# Reshaping a minibinder for an Aeromicrobium peptidase

The starting design is a 78-residue minibinder that lays its second and fourth helices against an Aeromicrobium peptidase, possibly just one domain of that enzyme.

Target sequence: MPADRTPRQSFDLIVTDVLASLQHQEPPAAPPVEVVVEEAPLLPSDWTDAVPTSTINPRGAGHRIVIYRLPITTRARTPEELTLHVVEVLLHRLADAWDISPDDLDPPS

Starting binder: SIDELKKIAKELKDKGILDKIFYKLIVKAIEEAGKLSKKAIQKIKNVLKNAKPGQDIKVLKSILKILIEDRKEQERNQ

Folding the sequences together gives this model.
Amino acid sequence: MPADRTPRQSFDLIVTDVLASLQHQEPPAAPPVEVVVEEAPLLPSDWTDAVPTSTINPRGAGHRIVIYRLPITTRARTPEELTLHVVEVLLHRLADAWDISPDDLDPPS
Amino acid sequence: SIDELKKIAKELKDKGILDKIFYKLIVKAIEEAGKLSKKAIQKIKNVLKNAKPGQDIKVLKSILKILIEDRKEQERNQ
């Protein structure tokens, strides 16, 4: 098996690690959340807004979050920016899915 | 030095102050940043020394922001 990871495999590992870290802070009785990674959103040909980095939609009793690799990757100049972007995207989507404030996961002080 | 920062982070993990996954992310970020200014090393050391249980996300975000700013400052000085 090759020793190197593809860019997608490397991104998936970052998302997995950040998600696992944030899930340690899941509130009691939080609704279920499914997180998946996709390369890019499917957008209408006349889309004029910024390309979204993520989406959230209802799924069963909870939510499904999709993280879009290419929009996130193209906005990061460095590996530390990439990681920070993934943290911020996941933090805000998980807060939304759990119906809490992002400040509950990352208090200001 | 970078090795000193990794040692402090490992001590926090071994004491249960940092979760294993946050420790992994912090060490990876420090290693990928490469050469750090003395100012950045001191700032990261202070963040780690002041870390408390339950602050893993704040610690990670603080360190990432220090690394980003240090890279920007080094680029301006070249």

On binder helix 2, I21, F22 and L25 cover target D17, V18, A20 and S21. On helix 4, L64, L67 and I68 rest on the target stretch from E80 to L84, while I57, K58 and K61 gather around target D106.

Every structure here is computed, and every gain, loss or tie is an estimate rather than a measurement. Each candidate mutates the binder and is compared with the working design, the best one so far.

## 1. What do F22W and I57L do?

Result: The candidate is predicted to bind far worse, with no reliable pose. F22 lay against target S21, and I57 against target L22 and D106. Tryptophan's larger ring or leucine's different branching may fit poorly.

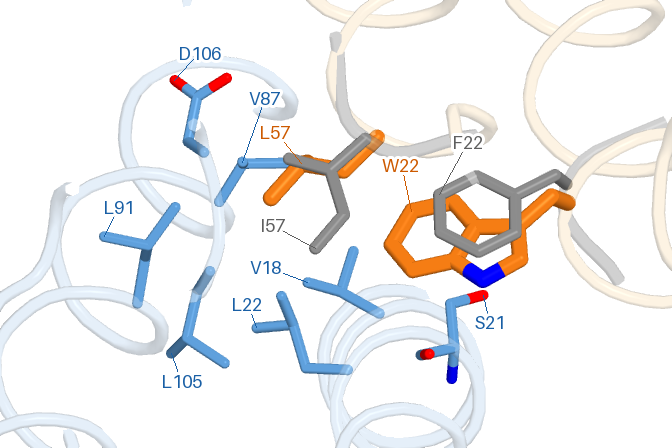
F22W and I57L overlaid on the earlier pose near target S21, L22 and D106, with old side chains gray, new ones orange and target residues blue. Throughout, dashed lines are the polar contacts of just the one model drawn; some don't hold up in repeat predictions, and the text doesn't count them.

## 2. How do F22N and I57H fare?

Result: The modelled interaction gets much weaker, and the binder's placement becomes uncertain. The same positions turn polar, which plausibly sacrifices hydrophobic packing at target S21 and L22.

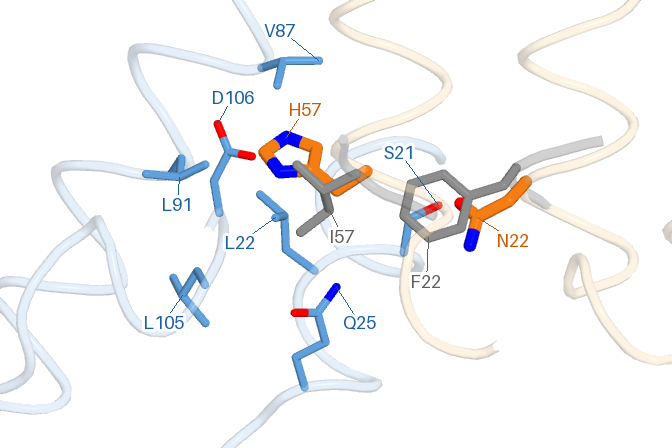
F22N and I57H on the earlier pose, near target S21, L22 and D106.

## 3. What about F22L with A33E?

Result: The pair is expected to hurt badly, leaving no convincing pose. Leucine removes the ring beside target S21. On helix 2, A33 only grazed target E80, but a glutamate there could repel it.

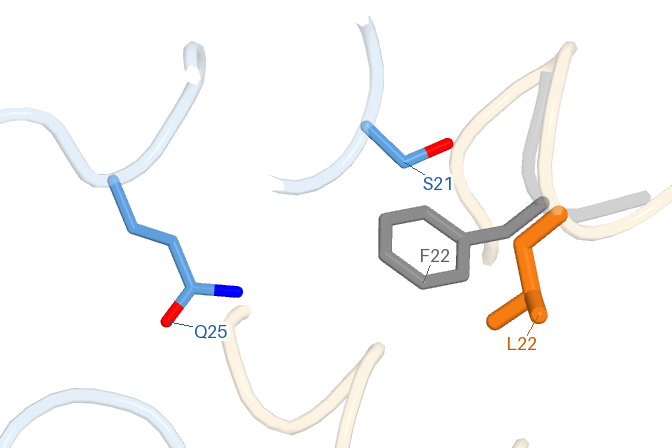
F22L on the earlier pose, beside target S21 and Q25.

## 4. What happens with D19G and I57L?

Result: This candidate is predicted to bind worse. Glycine gives up loop residue D19's faint contact with target H24. L57 still meets target L22 and D106, and binder I21 gains target S21, so the contacts do not readily explain the decline.

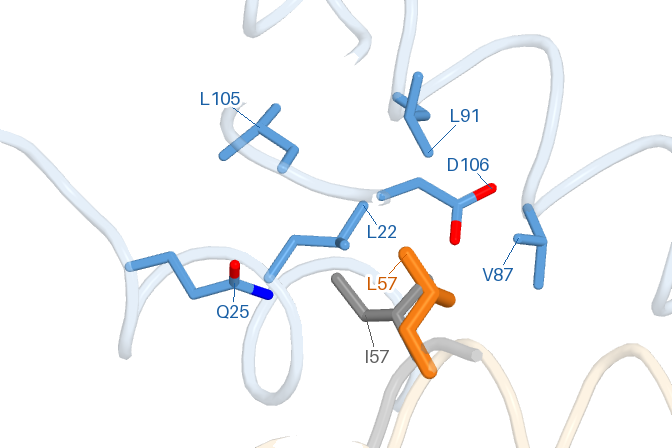
I57L among target L22, L105 and D106.

## 5. How does the binder take K28V and R71S?

Result: The modelled interaction weakens sharply, and no dependable pose emerges. K28, on helix 2, merely brushed target I14. R71, on helix 4, lay against target T78 and formed a salt bridge with target E80, which short, neutral serine cannot replace.

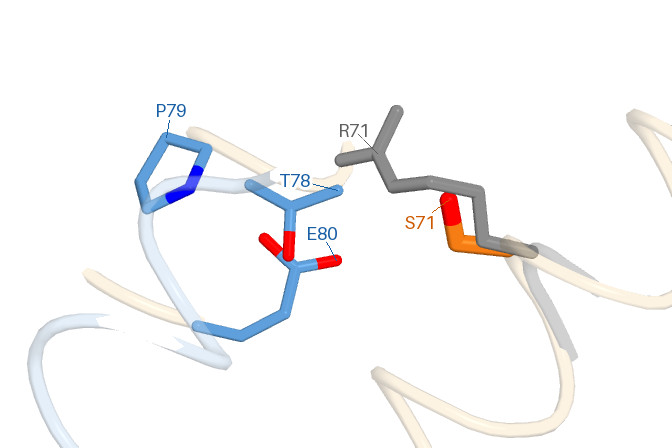
R71S on the earlier pose, by target T78 and E80.

## 6. What comes of K58Y and L64W?

Result: Predicted binding is far worse, without a trustworthy pose. K58 paired with target D106 and hydrogen-bonded to the backbone of target P107; tyrosine lacks its charge. Tryptophan may also crowd the space L64 filled against target E80, T83 and L84.

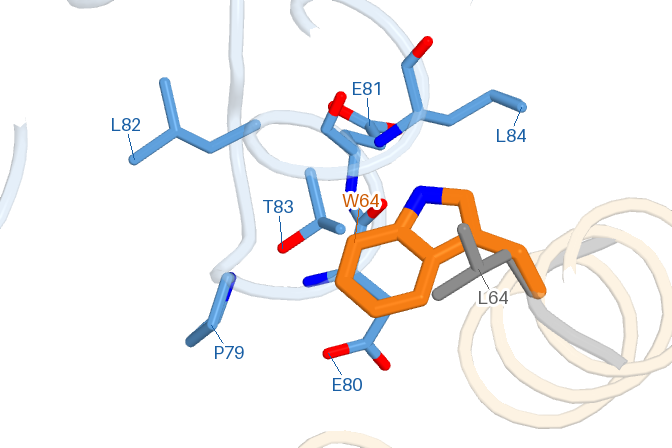
L64W on the earlier pose, near target E80, T83 and L84.

## 7. Where do K20P and K24F lead?

Result: These mutations are expected to hurt greatly, and the pose is unresolved. K20 had no stable target contact, but proline could distort helix 2. Phenylalanine cannot keep K24's salt bridge to target D17.

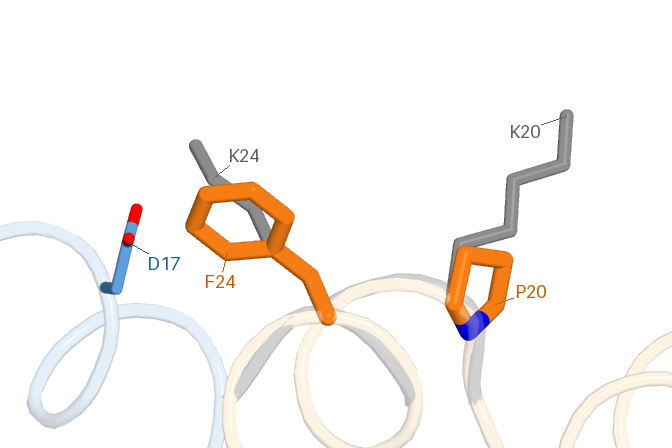
K20P and K24F on the earlier pose, with target D17.

## 8. What is the effect of D19N and I21L?

Result: The candidate is predicted to bind better and becomes the working design. Where D19 hardly reached target H24, N19 packs against it and forms a hydrogen bond, a natural role for an amide. Position 21 shifts from target D17 and A20 to A20 and S21.

Elsewhere, binder K28 takes over from K24 in pairing with target D17, I57 gains target L105, and K58 loses target S109. Either mutation, or both, could account for the gain.

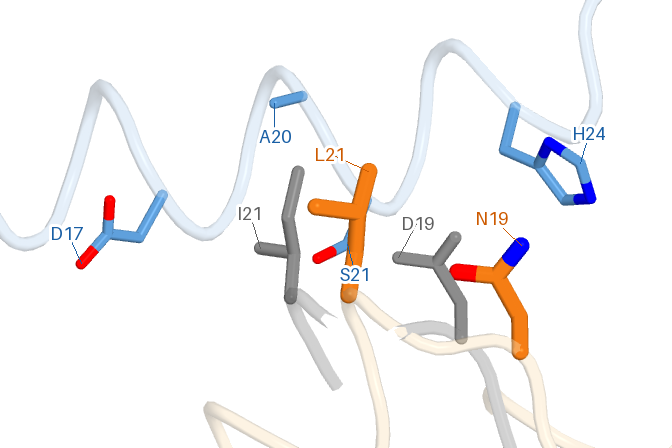
D19N and I21L beside target A20, S21 and H24.

## 9. What do I57V and V59I bring?

Result: The modelled interaction gets far weaker, with no credible pose. Valine trims a side chain that touched target L22, L105 and D106. Its helix 4 neighbour V59 had no lasting target contact, so added bulk there might act through the binder's own packing.

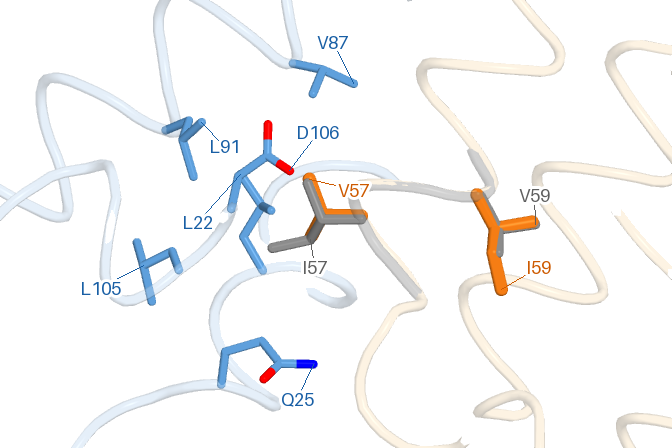
I57V and V59I on the earlier pose, near target L22, L105 and D106.

## 10. How about I57F and K61I?

Result: The binder is predicted to bind much worse and cannot be placed reliably. K61, on helix 4, laid its hydrocarbon stem on target L84 and V87 and paired its charge with D106. Isoleucine offers only hydrocarbon, while phenylalanine may overfill position 57.

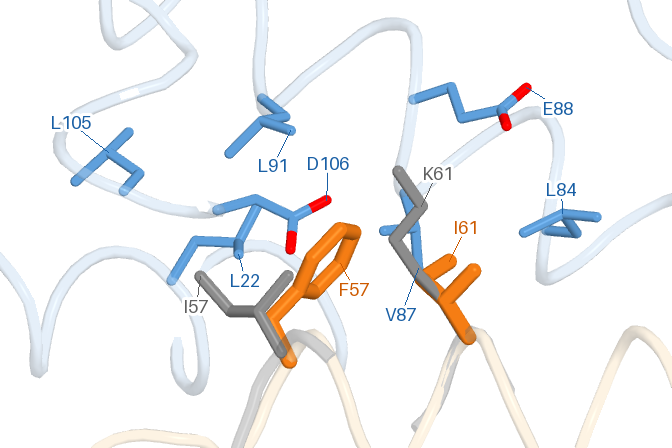
I57F and K61I on the earlier pose, around target L84, V87 and D106.

## 11. What changes with L64F and K72L?

Result: A large drop in binding is predicted. F64 keeps leucine's partners, target E80, T83 and L84, while position 72 trades a glancing contact with target E81 for equally faint ones with R77 and T78. However, binder K61 loses target V87, K65 loses target L84, and E75 loses its salt bridge to target R77. The ring may nudge helix 4 out of place.

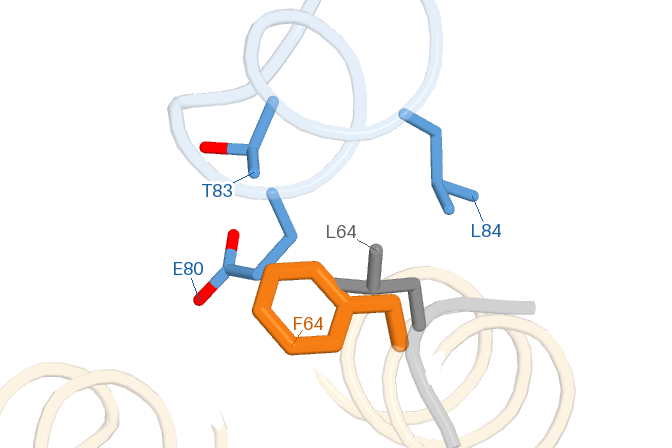
L64F against target E80, T83 and L84.

## 12. How do N19L and E32Q play out?

Result: The modelled interaction becomes much weaker. Leucine cannot make N19's hydrogen bond to target H24 and only skims target E88. Q32, on helix 2, loses a marginal contact with target P79. Binder K58 also lets go of target D106 and P107, and K65 of target L84, suggesting a broader shift.

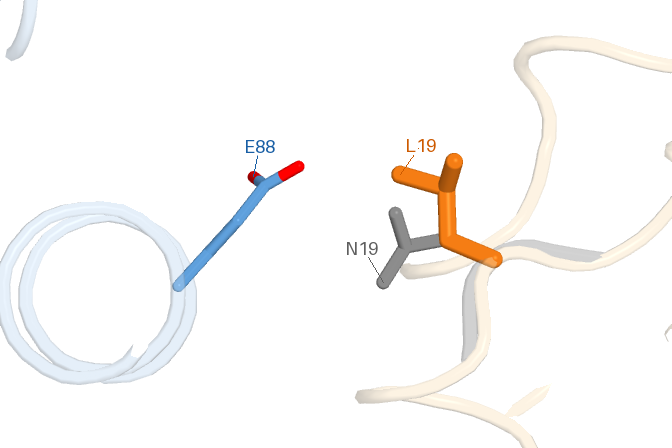
N19L near target E88, with the old binder laid onto the new pose.

## 13. What follows from I57Q and I68V?

Result: They are expected to hurt considerably, and no firm pose is found. Glutamine puts a polar group near target L22 and L105. Valine shortens I68, perhaps loosening its fit against target E80, E81 and L84.

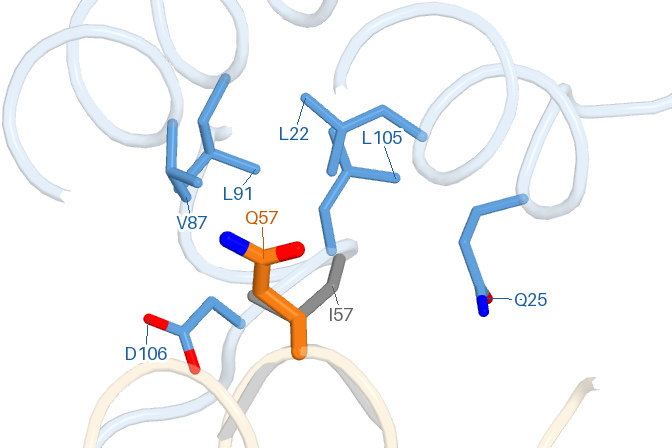
I57Q on the earlier pose, near target L22, L105 and D106.

## 14. What do L64D and R71F do?

Result: This version is predicted to bind far worse, its pose uncertain. Aspartate brings negative charge beside target E80 just as phenylalanine removes R71's salt bridge to it. Both changes look ill suited to an acidic patch.

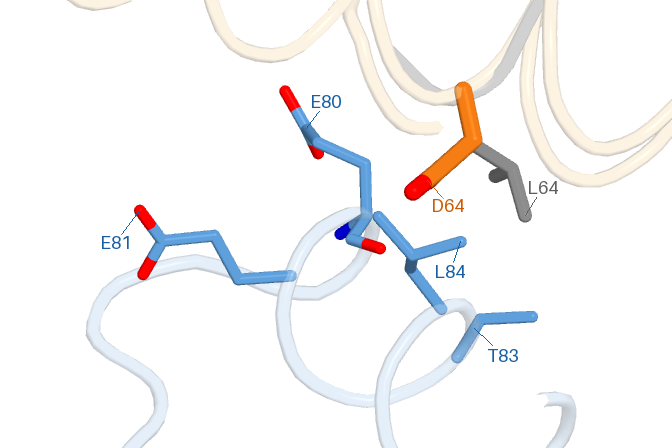
L64D on the earlier pose, by target E80, T83 and L84.

## 15. How do A33I and I68R fare?

Result: The modelled interaction weakens greatly, with no settled pose. Isoleucine adds bulk where A33 grazed target E80. Arginine might seem suited to target E80 and E81, but I68 also packed on target L84, where a charge may be unwelcome.

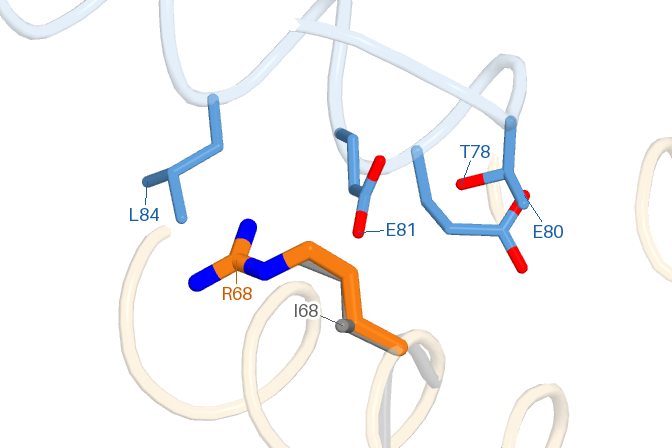
I68R on the earlier pose, near target E80, E81 and L84.

## 16. What happens with L25R and K58R?

Result: The candidate is predicted to bind much worse. R25 forms a salt bridge with target D17 and reaches I14 and T83, but abandons leucine's packing on V18. R58 keeps the hydrogen bond to target P107 and touches S109, yet loses the D106 salt bridge.

Although binder K61 adds packing on target D106, L21 loses target S21, K28 its bridge to target D17, and I57 target L105. Keeping a charge evidently need not keep its partner.

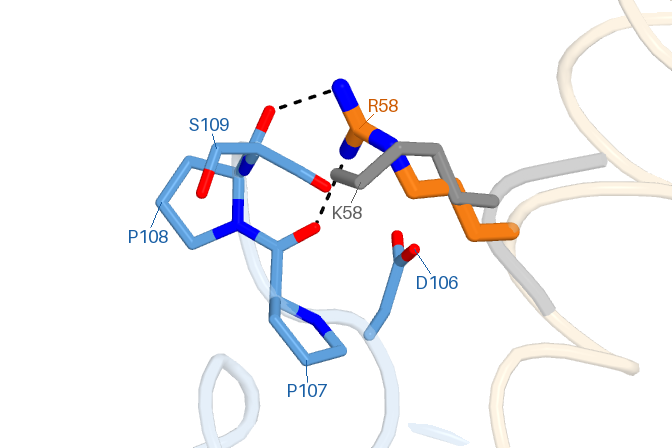
K58R alongside target D106, P107 and S109.

## 17. What about K24N with I57V?

Result: The modelled interaction gets stronger, and this becomes the working design. Position 24 has no consistent target contact before or after, and V57 keeps target D106 while losing L22 and L105, so the contacts do not explain the gain. Since I57V also appeared in candidate 9, that loss may reflect V59I or the combination.

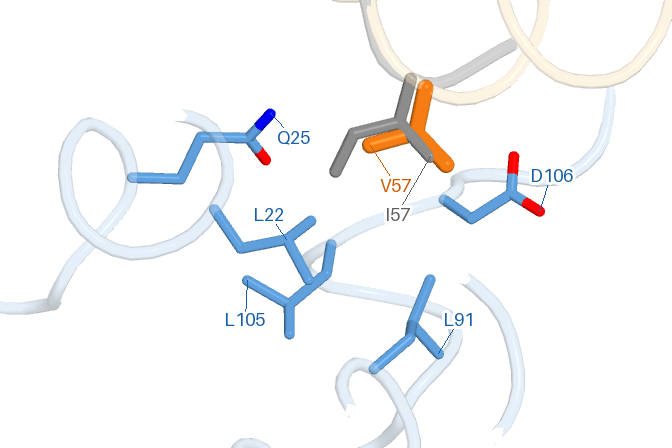
I57V near target L22, L105 and D106.

## 18. What comes of A33R and L60F?

Result: Predicted binding is essentially unchanged, so neither mutation is kept. Like alanine, R33 only grazes target E80. On helix 4, F60 packs against target T83 and V87, where leucine just brushed V87. More contact brings no evident benefit in this pairing.

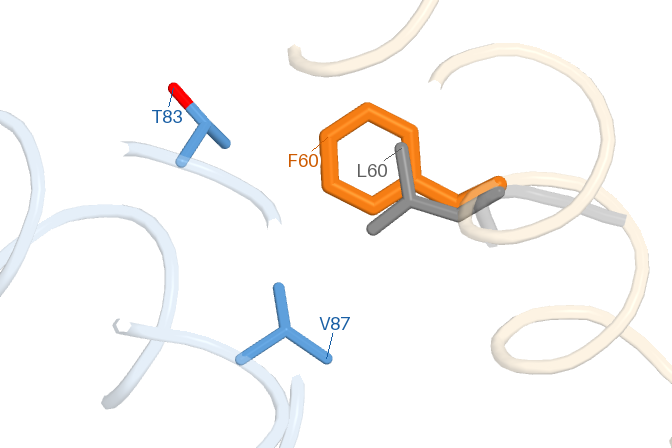
L60F beside target T83 and V87.

## 19. Where do L21D and K72E lead?

Result: The pair is expected to hurt severely, leaving no reliable pose. Aspartate replaces leucine's hydrophobic packing on target A20 and S21. K72 lightly touched target R77 and E81, and reversing its charge may repel E81.

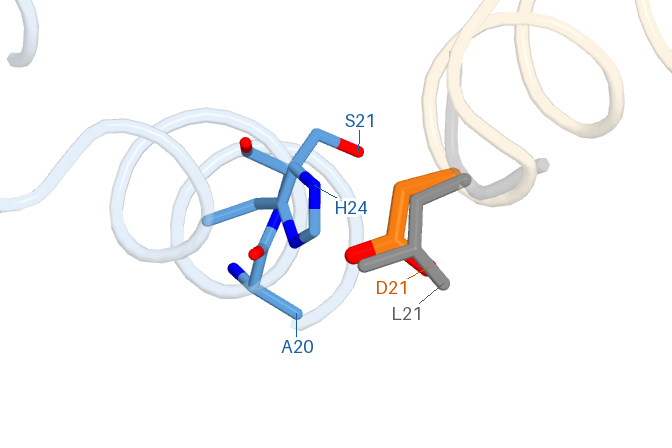
L21D on the earlier pose, by target A20, S21 and H24.

## What the target wants

The best design is candidate 17, carrying D19N, I21L, K24N and I57V. It is predicted to bind far better than the start, with a confidently modelled interface.

Final binder: SIDELKKIAKELKDKGILNKLFYNLIVKAIEEAGKLSKKAIQKIKNVLKNAKPGQDVKVLKSILKILIEDRKEQERNQ

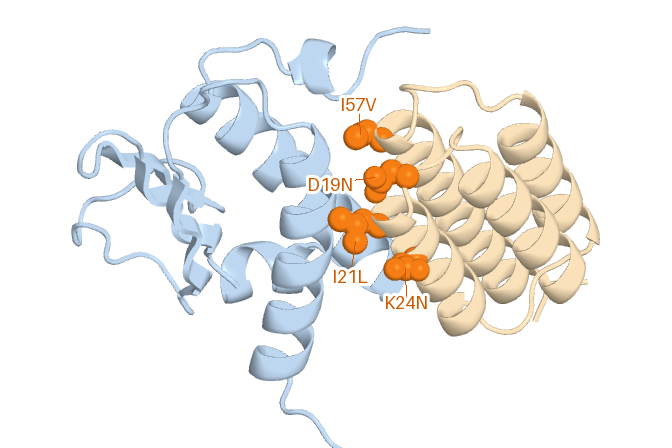
The final complex, with the target pale blue, the binder pale orange and side chains that differ from the start as orange spheres.

Mutations came in pairs, so preferences at single positions are inferences. In and just before helix 2, the predictions favor an amide at 19 for target H24, hydrophobic L21, F22 and L25 over target D17 to S21, and K28 paired with target D17.

On helix 4, they favor medium aliphatic side chains at 64, 67 and 68 against target E80 to L84, with K65 also resting on L84, and compact valine at 57 beside target D106. Complementary charges complete the interface: K58 and K61 for target D106, R71 for target E80, and E75 for target R77.

The predictions argue against rings at 57 or 64, charges at 21, 25, 64 or 68, proline within helix 2, and giving up the salt bridges to target D106 and E80.